Designing a minibinder against a Bacillota anti-sigma factor antagonist

A methionine, projecting from a helix with two glycines close by, marked the middle of the site on this target, an anti-sigma factor antagonist from Bacillota. Every structure and binding outcome described here was predicted by computation, and none was measured.

Target sequence: MFFDARSHKKTPSDRLFRPASATIGINSGLGERMDIQYLRKGQELYLYLSGELDEHSVAALRGRTDALIDENAGLSRAVFNLAGVRFMDSTGIGFLMGRYKKLSRYGIGMALEAPDQNADKILTMSGIYSLMPKV

Starting binder, 74 residues: MTKEELEERALEIIERHVDDGKSFDEVWEQSGAELLMLFMEALKEEDPDISEKEAGKEAFELIEEEYLEFKEAQ

A model of the two together, with the target as the first chain:
């Protein structure tokens, strides 16, 4: 499959650029970690968030997601998958709004995927879907 | 609320943040959702046929423009 410079990005060096879970250890009072994984499909970047999206997690998530966006040239859309997000408050809404602003400056669209029922209610009531549709 | 009342409330929020020395990033992350709802409703009052997508885009642009006007006036 791959066995040259491409594979070296994914094997012994992965710990330096992309941990399997981007743990910050501050998104839960029970020691639970906020996690982020990503996958690029053509011109779309999928960002999978899991854990709690609140004041304890957003600072690190902001830096990590911004770096991922910056590292991926030629995107037409970034999709934030929320299937693993178990809690979201107004700070979490602000995080998503900030990502919209960054992506909008690059001409990149933003979408949300798979919020659970509670998150979907909060997102709907905030009006945020007018900027980043649920897909 | 009337279009004018919605806009006046949004401008008061923006002015308060500017008076507090906040950057646009701070205003947007802290009050962007409320501002978005106010401006979008005002836009829909003016043009009932505006799409949600276009109303959202225009509201975002207006919010930043109004922030910059208050900031410049300091």

That methionine was target M97. From the binder's second helix, W28 hydrogen-bonded to its backbone and lay against target M97, K101 and L131. Binder F24 and D25 also met target K101, while binder E29 paired with target R62. On the third helix, binder L36, M37 and M40 rested on target L131, S126 and S130, respectively. On the fourth, binder F60 covered target Y100 and K101. All substitutions below were in the binder.

The first variant, L36M, was predicted to bind far more weakly than the start. Methionine still met target L131, but binder F60 lost its contact with target K101. Leucine's shape may have seated the helices better.

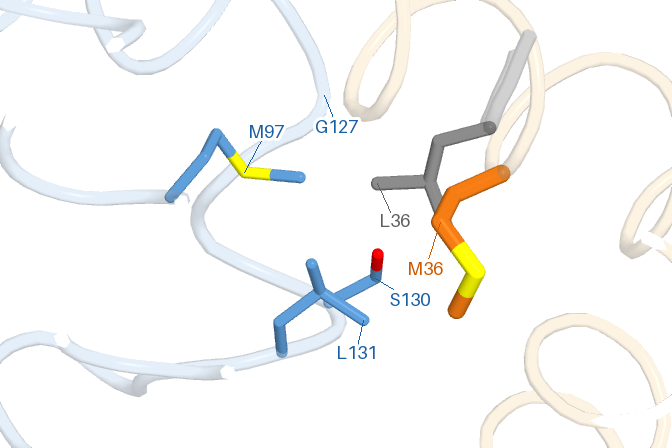
L36M, with the old side chain in gray, the new one in orange, and target M97, G127, S130 and L131 in blue. Only one of the repeated predictions is pictured each time, with dashes for its possible hydrogen bonds; only those that persist from model to model count as bonds in the text.

With A33L, in the third helix, predicted binding was much weaker. Alanine had grazed target I93, M97 and S126, whereas the leucine variant could not be placed reliably. A branched side chain may have fitted that space poorly.

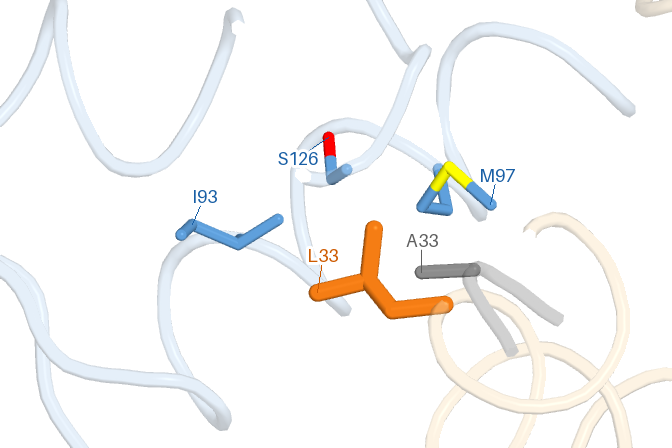
A33L beside target I93, M97 and S126.

M37E was expected to bind more weakly. Methionine had leaned on target S126, and glutamate found no lasting partner. Its charge probably went uncompensated beside this neutral stretch of the target.

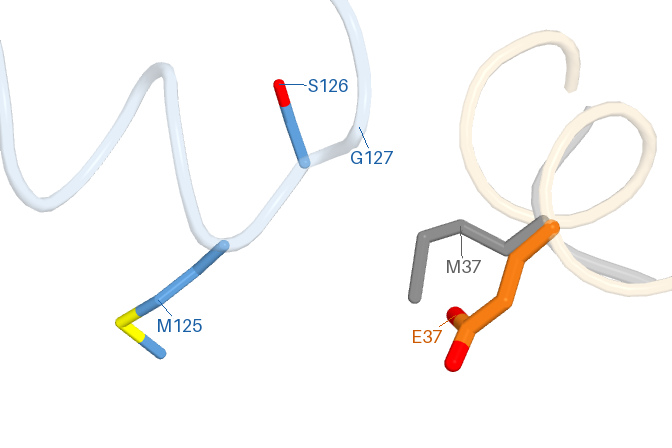
M37E with target M125, S126 and G127.

G56T, in the fourth helix, weakened predicted binding sharply. Glycine had sat just within reach of target S130 and L131, and threonine gave no dependable complex, perhaps because there was little room for a side chain.

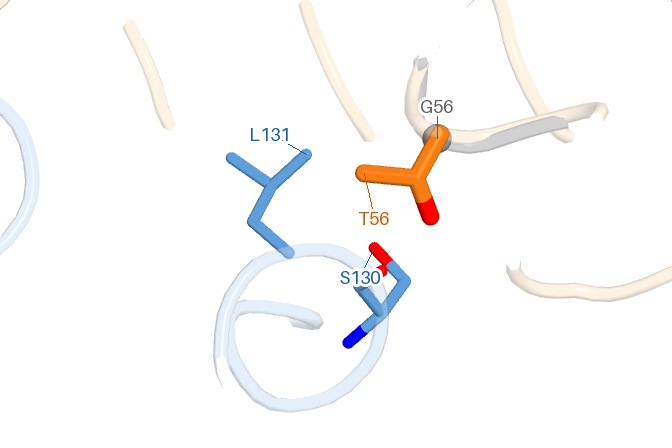
G56T laid onto the earlier design's pose, near target S130 and L131.

M37T was predicted to bind more tightly and became the best design so far. Threonine only brushed target S126 and G127, where methionine had pressed against S126, so the contacts did not explain the gain. A small, neutral residue may simply have suited this edge.

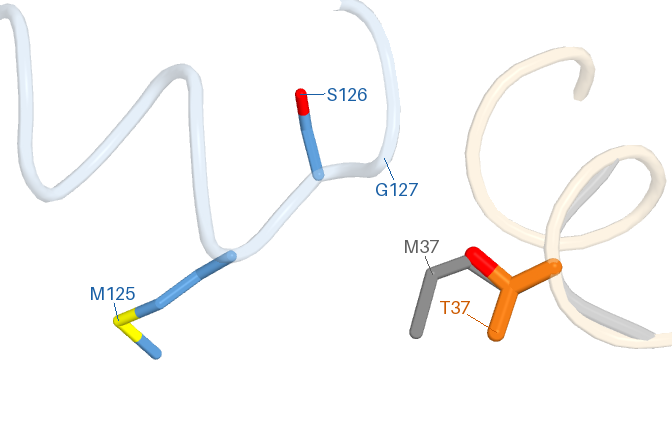
M37T next to target M125, S126 and G127.

Adding W28V, E29Y, M40N and F60W to that design made modelled binding far weaker. Valine kept target M97 but lost the hydrogen bond and the contacts with K101 and L131. Tyrosine exchanged the salt bridge to target R62 for hydrogen bonds to R62 and R99, asparagine loosened the contact with target S130, and the new tryptophan added target M97 and L131. No single substitution could be blamed.

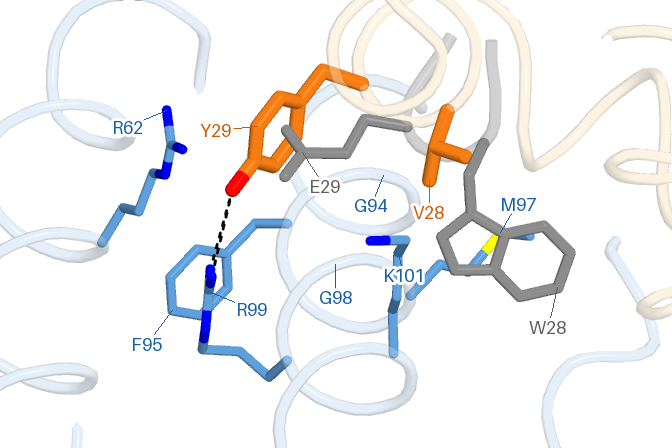
E29Y and W28V among target R62, F95, M97, R99 and K101.

K57H left predicted binding about the same and was not kept. Like lysine, histidine skimmed target Y100 and L131 from the fourth helix, and a new contact between binder L36 and target G127 made no evident difference.

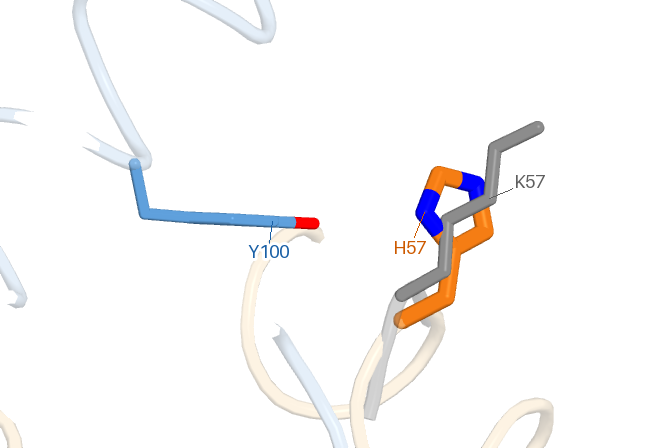
K57H alongside target Y100.

A variant with W28I, L36I, E52F and K57L was predicted to bind far more weakly. No trustworthy arrangement emerged. Binder E52 and K57 had been peripheral, so reshaping both W28 and L36 over target L131 was a plausible cause, though not an isolated one.

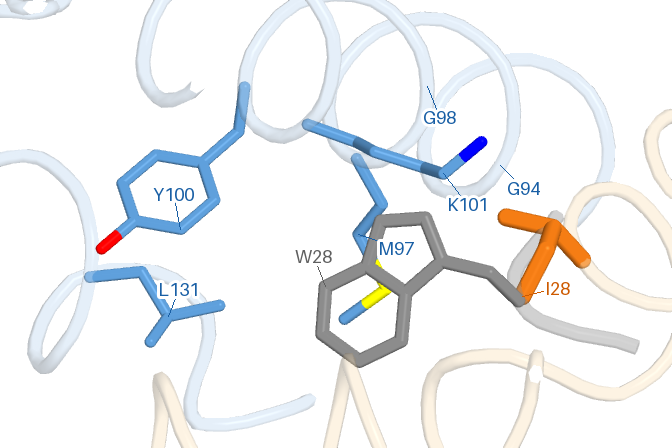
W28I facing target M97, Y100, K101 and L131.

The E64D variant was computed to bind more weakly. Glutamate had had no regular partner, whereas aspartate formed a salt bridge from the fourth helix to target K101. The binder shifted, gaining packing on target I93, M97 and G98, but binder F24 and D25 let go of target K101, and binder W28 lost its hydrogen bond. Those losses apparently outweighed the gains.

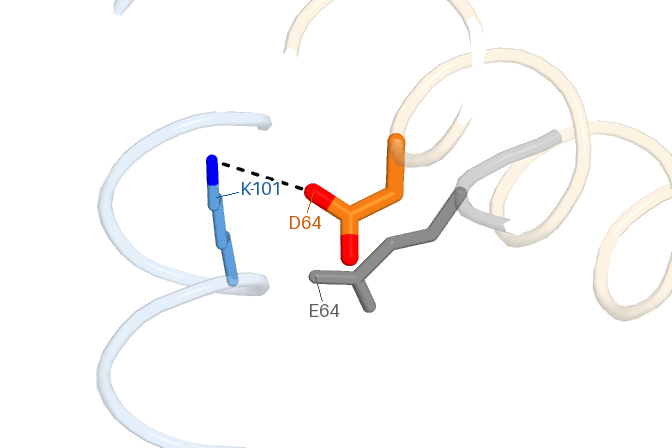
E64D with target K101.

Combining W28V, A33D, L36I and E52P made expected binding much weaker, and the binder found no convincing position. Valine removed the broad ring from target M97, aspartate put a charge near hydrophobic target I93, and proline could have disturbed the fourth helix. Any of these, or the altered branching at position 36, might have contributed.

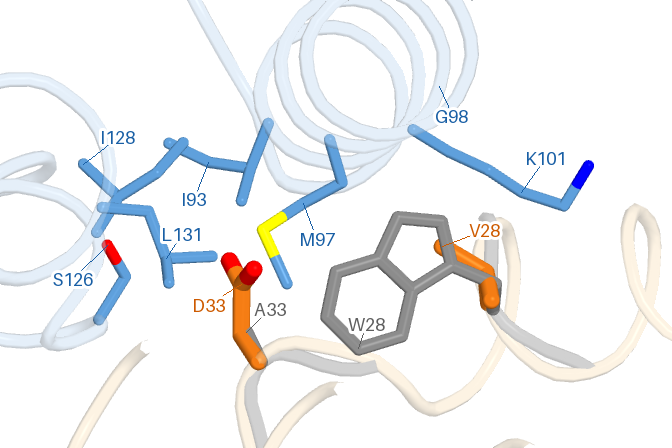
W28V and A33D laid onto the earlier design's pose, near target I93, M97, K101, S126 and L131.

With A33M, K57H, E64D and L68E, the binder was predicted to bind more tightly, and all four were carried forward. Methionine reached well beyond alanine to lie against target S90, I93, I122 and S126, perhaps because an unbranched chain could bend where leucine could not. Histidine stayed at the margin. Binder D64 and E68, at fourth-helix positions that had lacked partners, both formed salt bridges to target K101. The binder shifted, giving up the same contacts as with E64D alone, while its D25 moved against target R62 and its L36 gained target M97 and I128. Since K57H alone had been neutral and E64D unfavorable, the gain probably involved A33M, L68E or the combination.

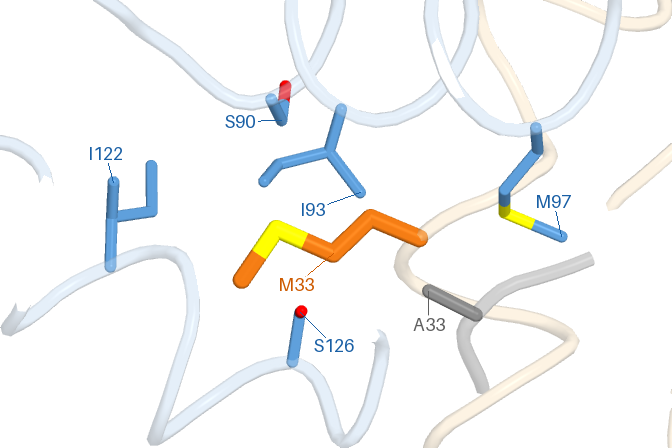
A33M among target S90, I93, M97, I122 and S126.

F60H was modelled to bind far more weakly than this new best design. Phenylalanine had spanned target Y100, K101 and L131, and histidine yielded no reliable complex. Its smaller, more polar ring was probably a poor cover for that largely nonpolar surface.

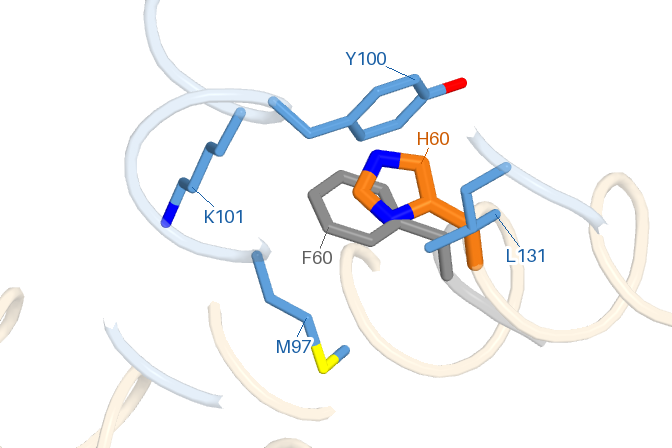
F60H with target M97, Y100, K101 and L131.

Predicted binding fell steeply with D25Y, L36T, E52Q and K53N. The new contacts were too uncertain to read. Binder D25 had rested on target R62, and binder E52 and K53 had only skirted target S130. Binder L36 had engaged target M97, G127, I128 and L131, which made the smaller, polar threonine a reasonable suspect.

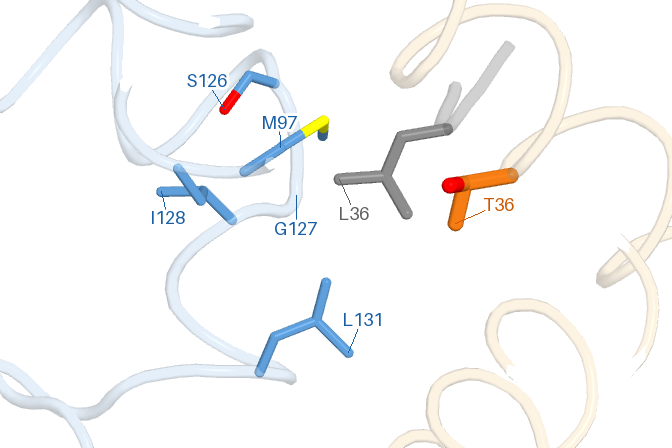
L36T beside target M97, G127, I128 and L131.

G32L, in the third helix, was expected to bind much more weakly. Leucine pressed on target M97, which glycine had hardly reached, but binder D25, M33 and L36 lost target R62, I122 and I128, respectively. The added bulk may have propped the surfaces apart.

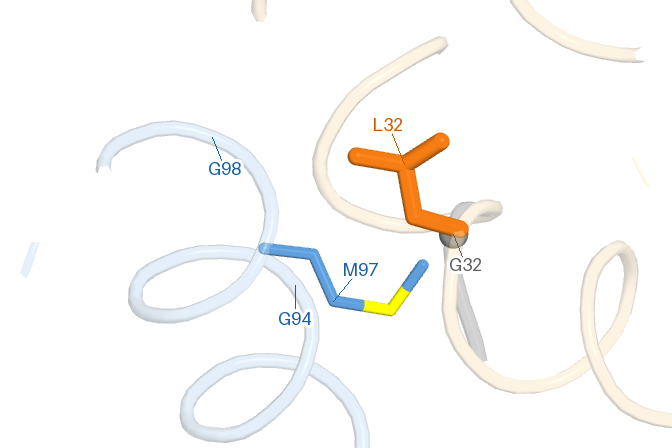
G32L opposite target G94, M97 and G98.

Next came G32V, L36V, T37Y and M40N, with far weaker computed binding. Binder V32 met target M97, but V36 kept only that same partner, losing G127, I128 and L131. Neither tyrosine nor asparagine held a contact, and binder M33 slipped off target I122. Crowding at the centre and thinner packing beside it could both have mattered.

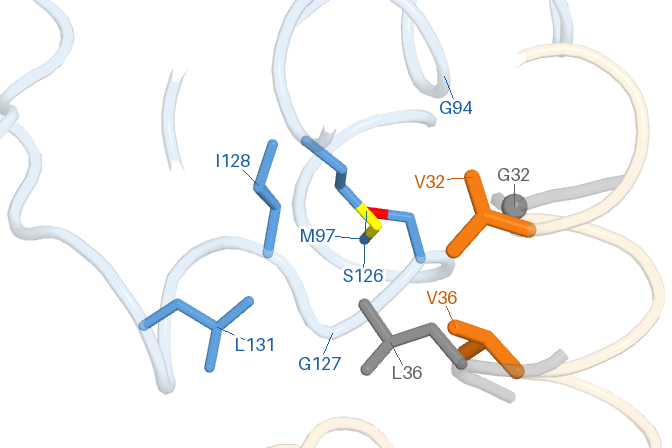
L36V and G32V with target G94, M97, G127, I128 and L131.

The variant carrying W28G, M40Q, H57V and F60T was predicted to bind far more weakly. Glycine gave up tryptophan's contacts with target M97, G98 and K101, while glutamine and valine made only glancing ones. Threonine kept target Y100 and L131 but lost K101, as did binder E68. Removing two aromatic side chains at once probably left too little packing.

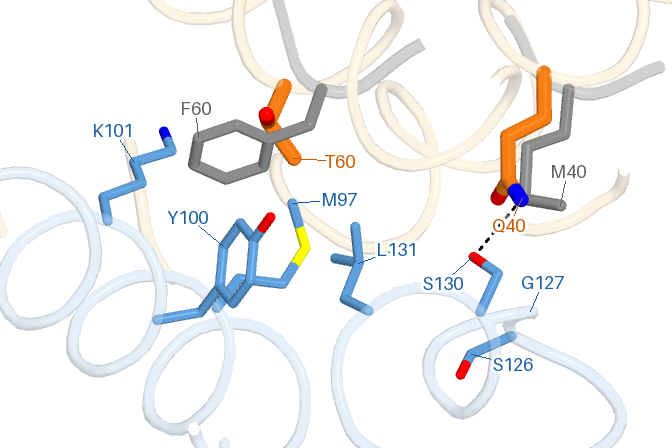
F60T and M40Q near target Y100, K101, G127, S130 and L131.

W28L was predicted to bind more tightly and was kept. Tryptophan, already without its hydrogen bond, had covered target M97, G98 and K101, whereas leucine settled on target G94 and M97. Binder F24 regained target K101, binder D25 formed a salt bridge to target R99, and binder M33 added target M125, although binder E29, L36 and M40 each lost a contact. A more compact hydrophobic residue may have let the shifted binder sit better.

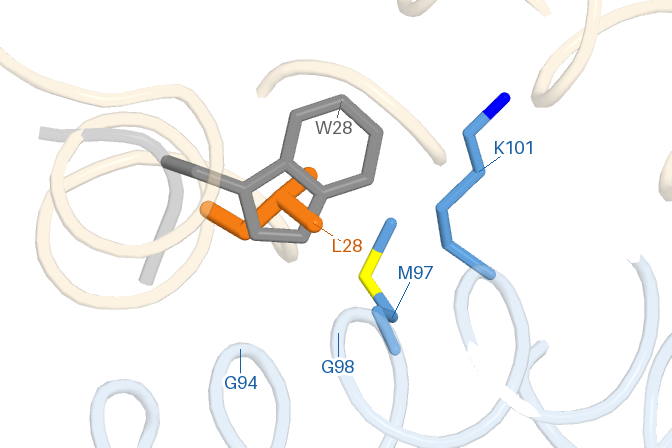
W28L with target G94, M97, G98 and K101.

On that background, D25Y, T37L, F60A and D64Q greatly weakened modelled binding, leaving no credible complex. The substitutions removed the acids paired with target R99 and K101 and the ring over target M97, Y100, K101 and L131, and enlarged the residue beside target S126. Their effects could not be separated.

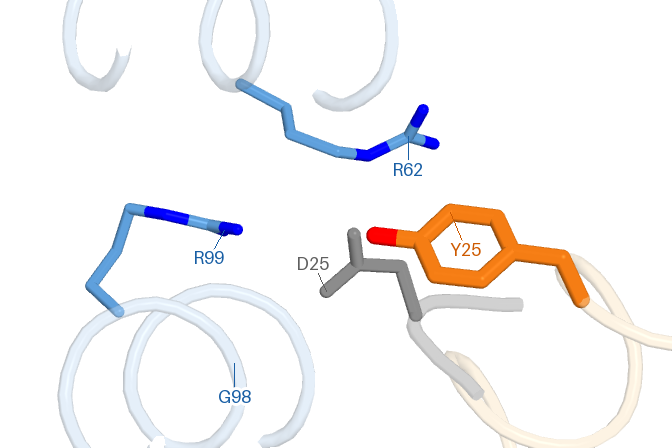
D25Y laid onto the earlier design's pose, near target R62, G98 and R99.

With E29K, L36Q, G56Q and F60W, the binder was expected to bind far more weakly. Its placement was unresolved. Lysine reversed the charge facing target R62, glutamine made position 36 polar against target M97 and L131, and the other two added bulk near target L131. Each was a plausible liability.

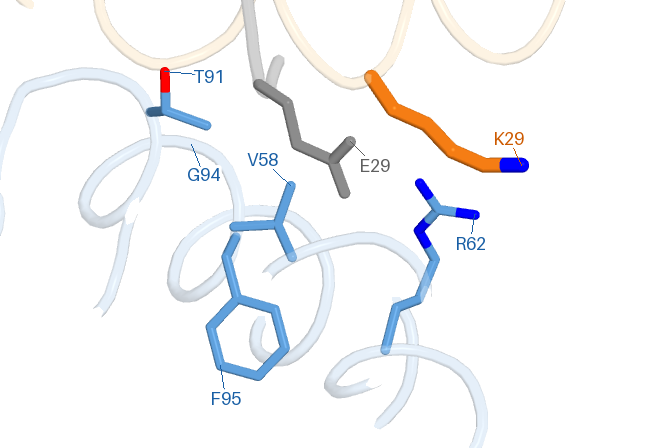
E29K laid onto the earlier design's pose, near target V58, R62, T91, G94 and F95.

The best design overall carried W28L, A33M, M37T, K57H, E64D and L68E. It was predicted to bind far more tightly than the start, with a confidently modelled interface.

Final binder: MTKEELEERALEIIERHVDDGKSFDEVLEQSGMELLTLFMEALKEEDPDISEKEAGHEAFELIDEEYEEFKEAQ

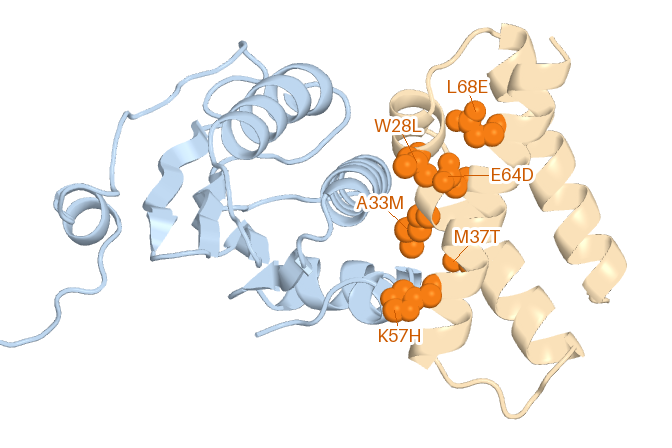
The whole final complex, with the target in pale blue, the binder in pale orange, and side chains that differ from the start as orange spheres.

The predictions favored a hydrophobic centre around target M97: binder L28 on target G94 and M97, binder L36 on target M97 and L131, binder F60 across target Y100, K101 and L131, and a flexible methionine at binder position 33 reaching target I93, I122 and M125. Around it they favored acids facing the target's basic residues, with binder D25 at target R99, binder E29 at target R62 and binder D64 at target K101, the last only in company with A33M, K57H and L68E. Small, neutral threonine suited binder position 37. They disfavored larger residues in place of binder G32 and G56, leucine at 33, glutamate at 37 and histidine at 60, and every variant that replaced binder L36 or F60 was predicted to bind far more weakly.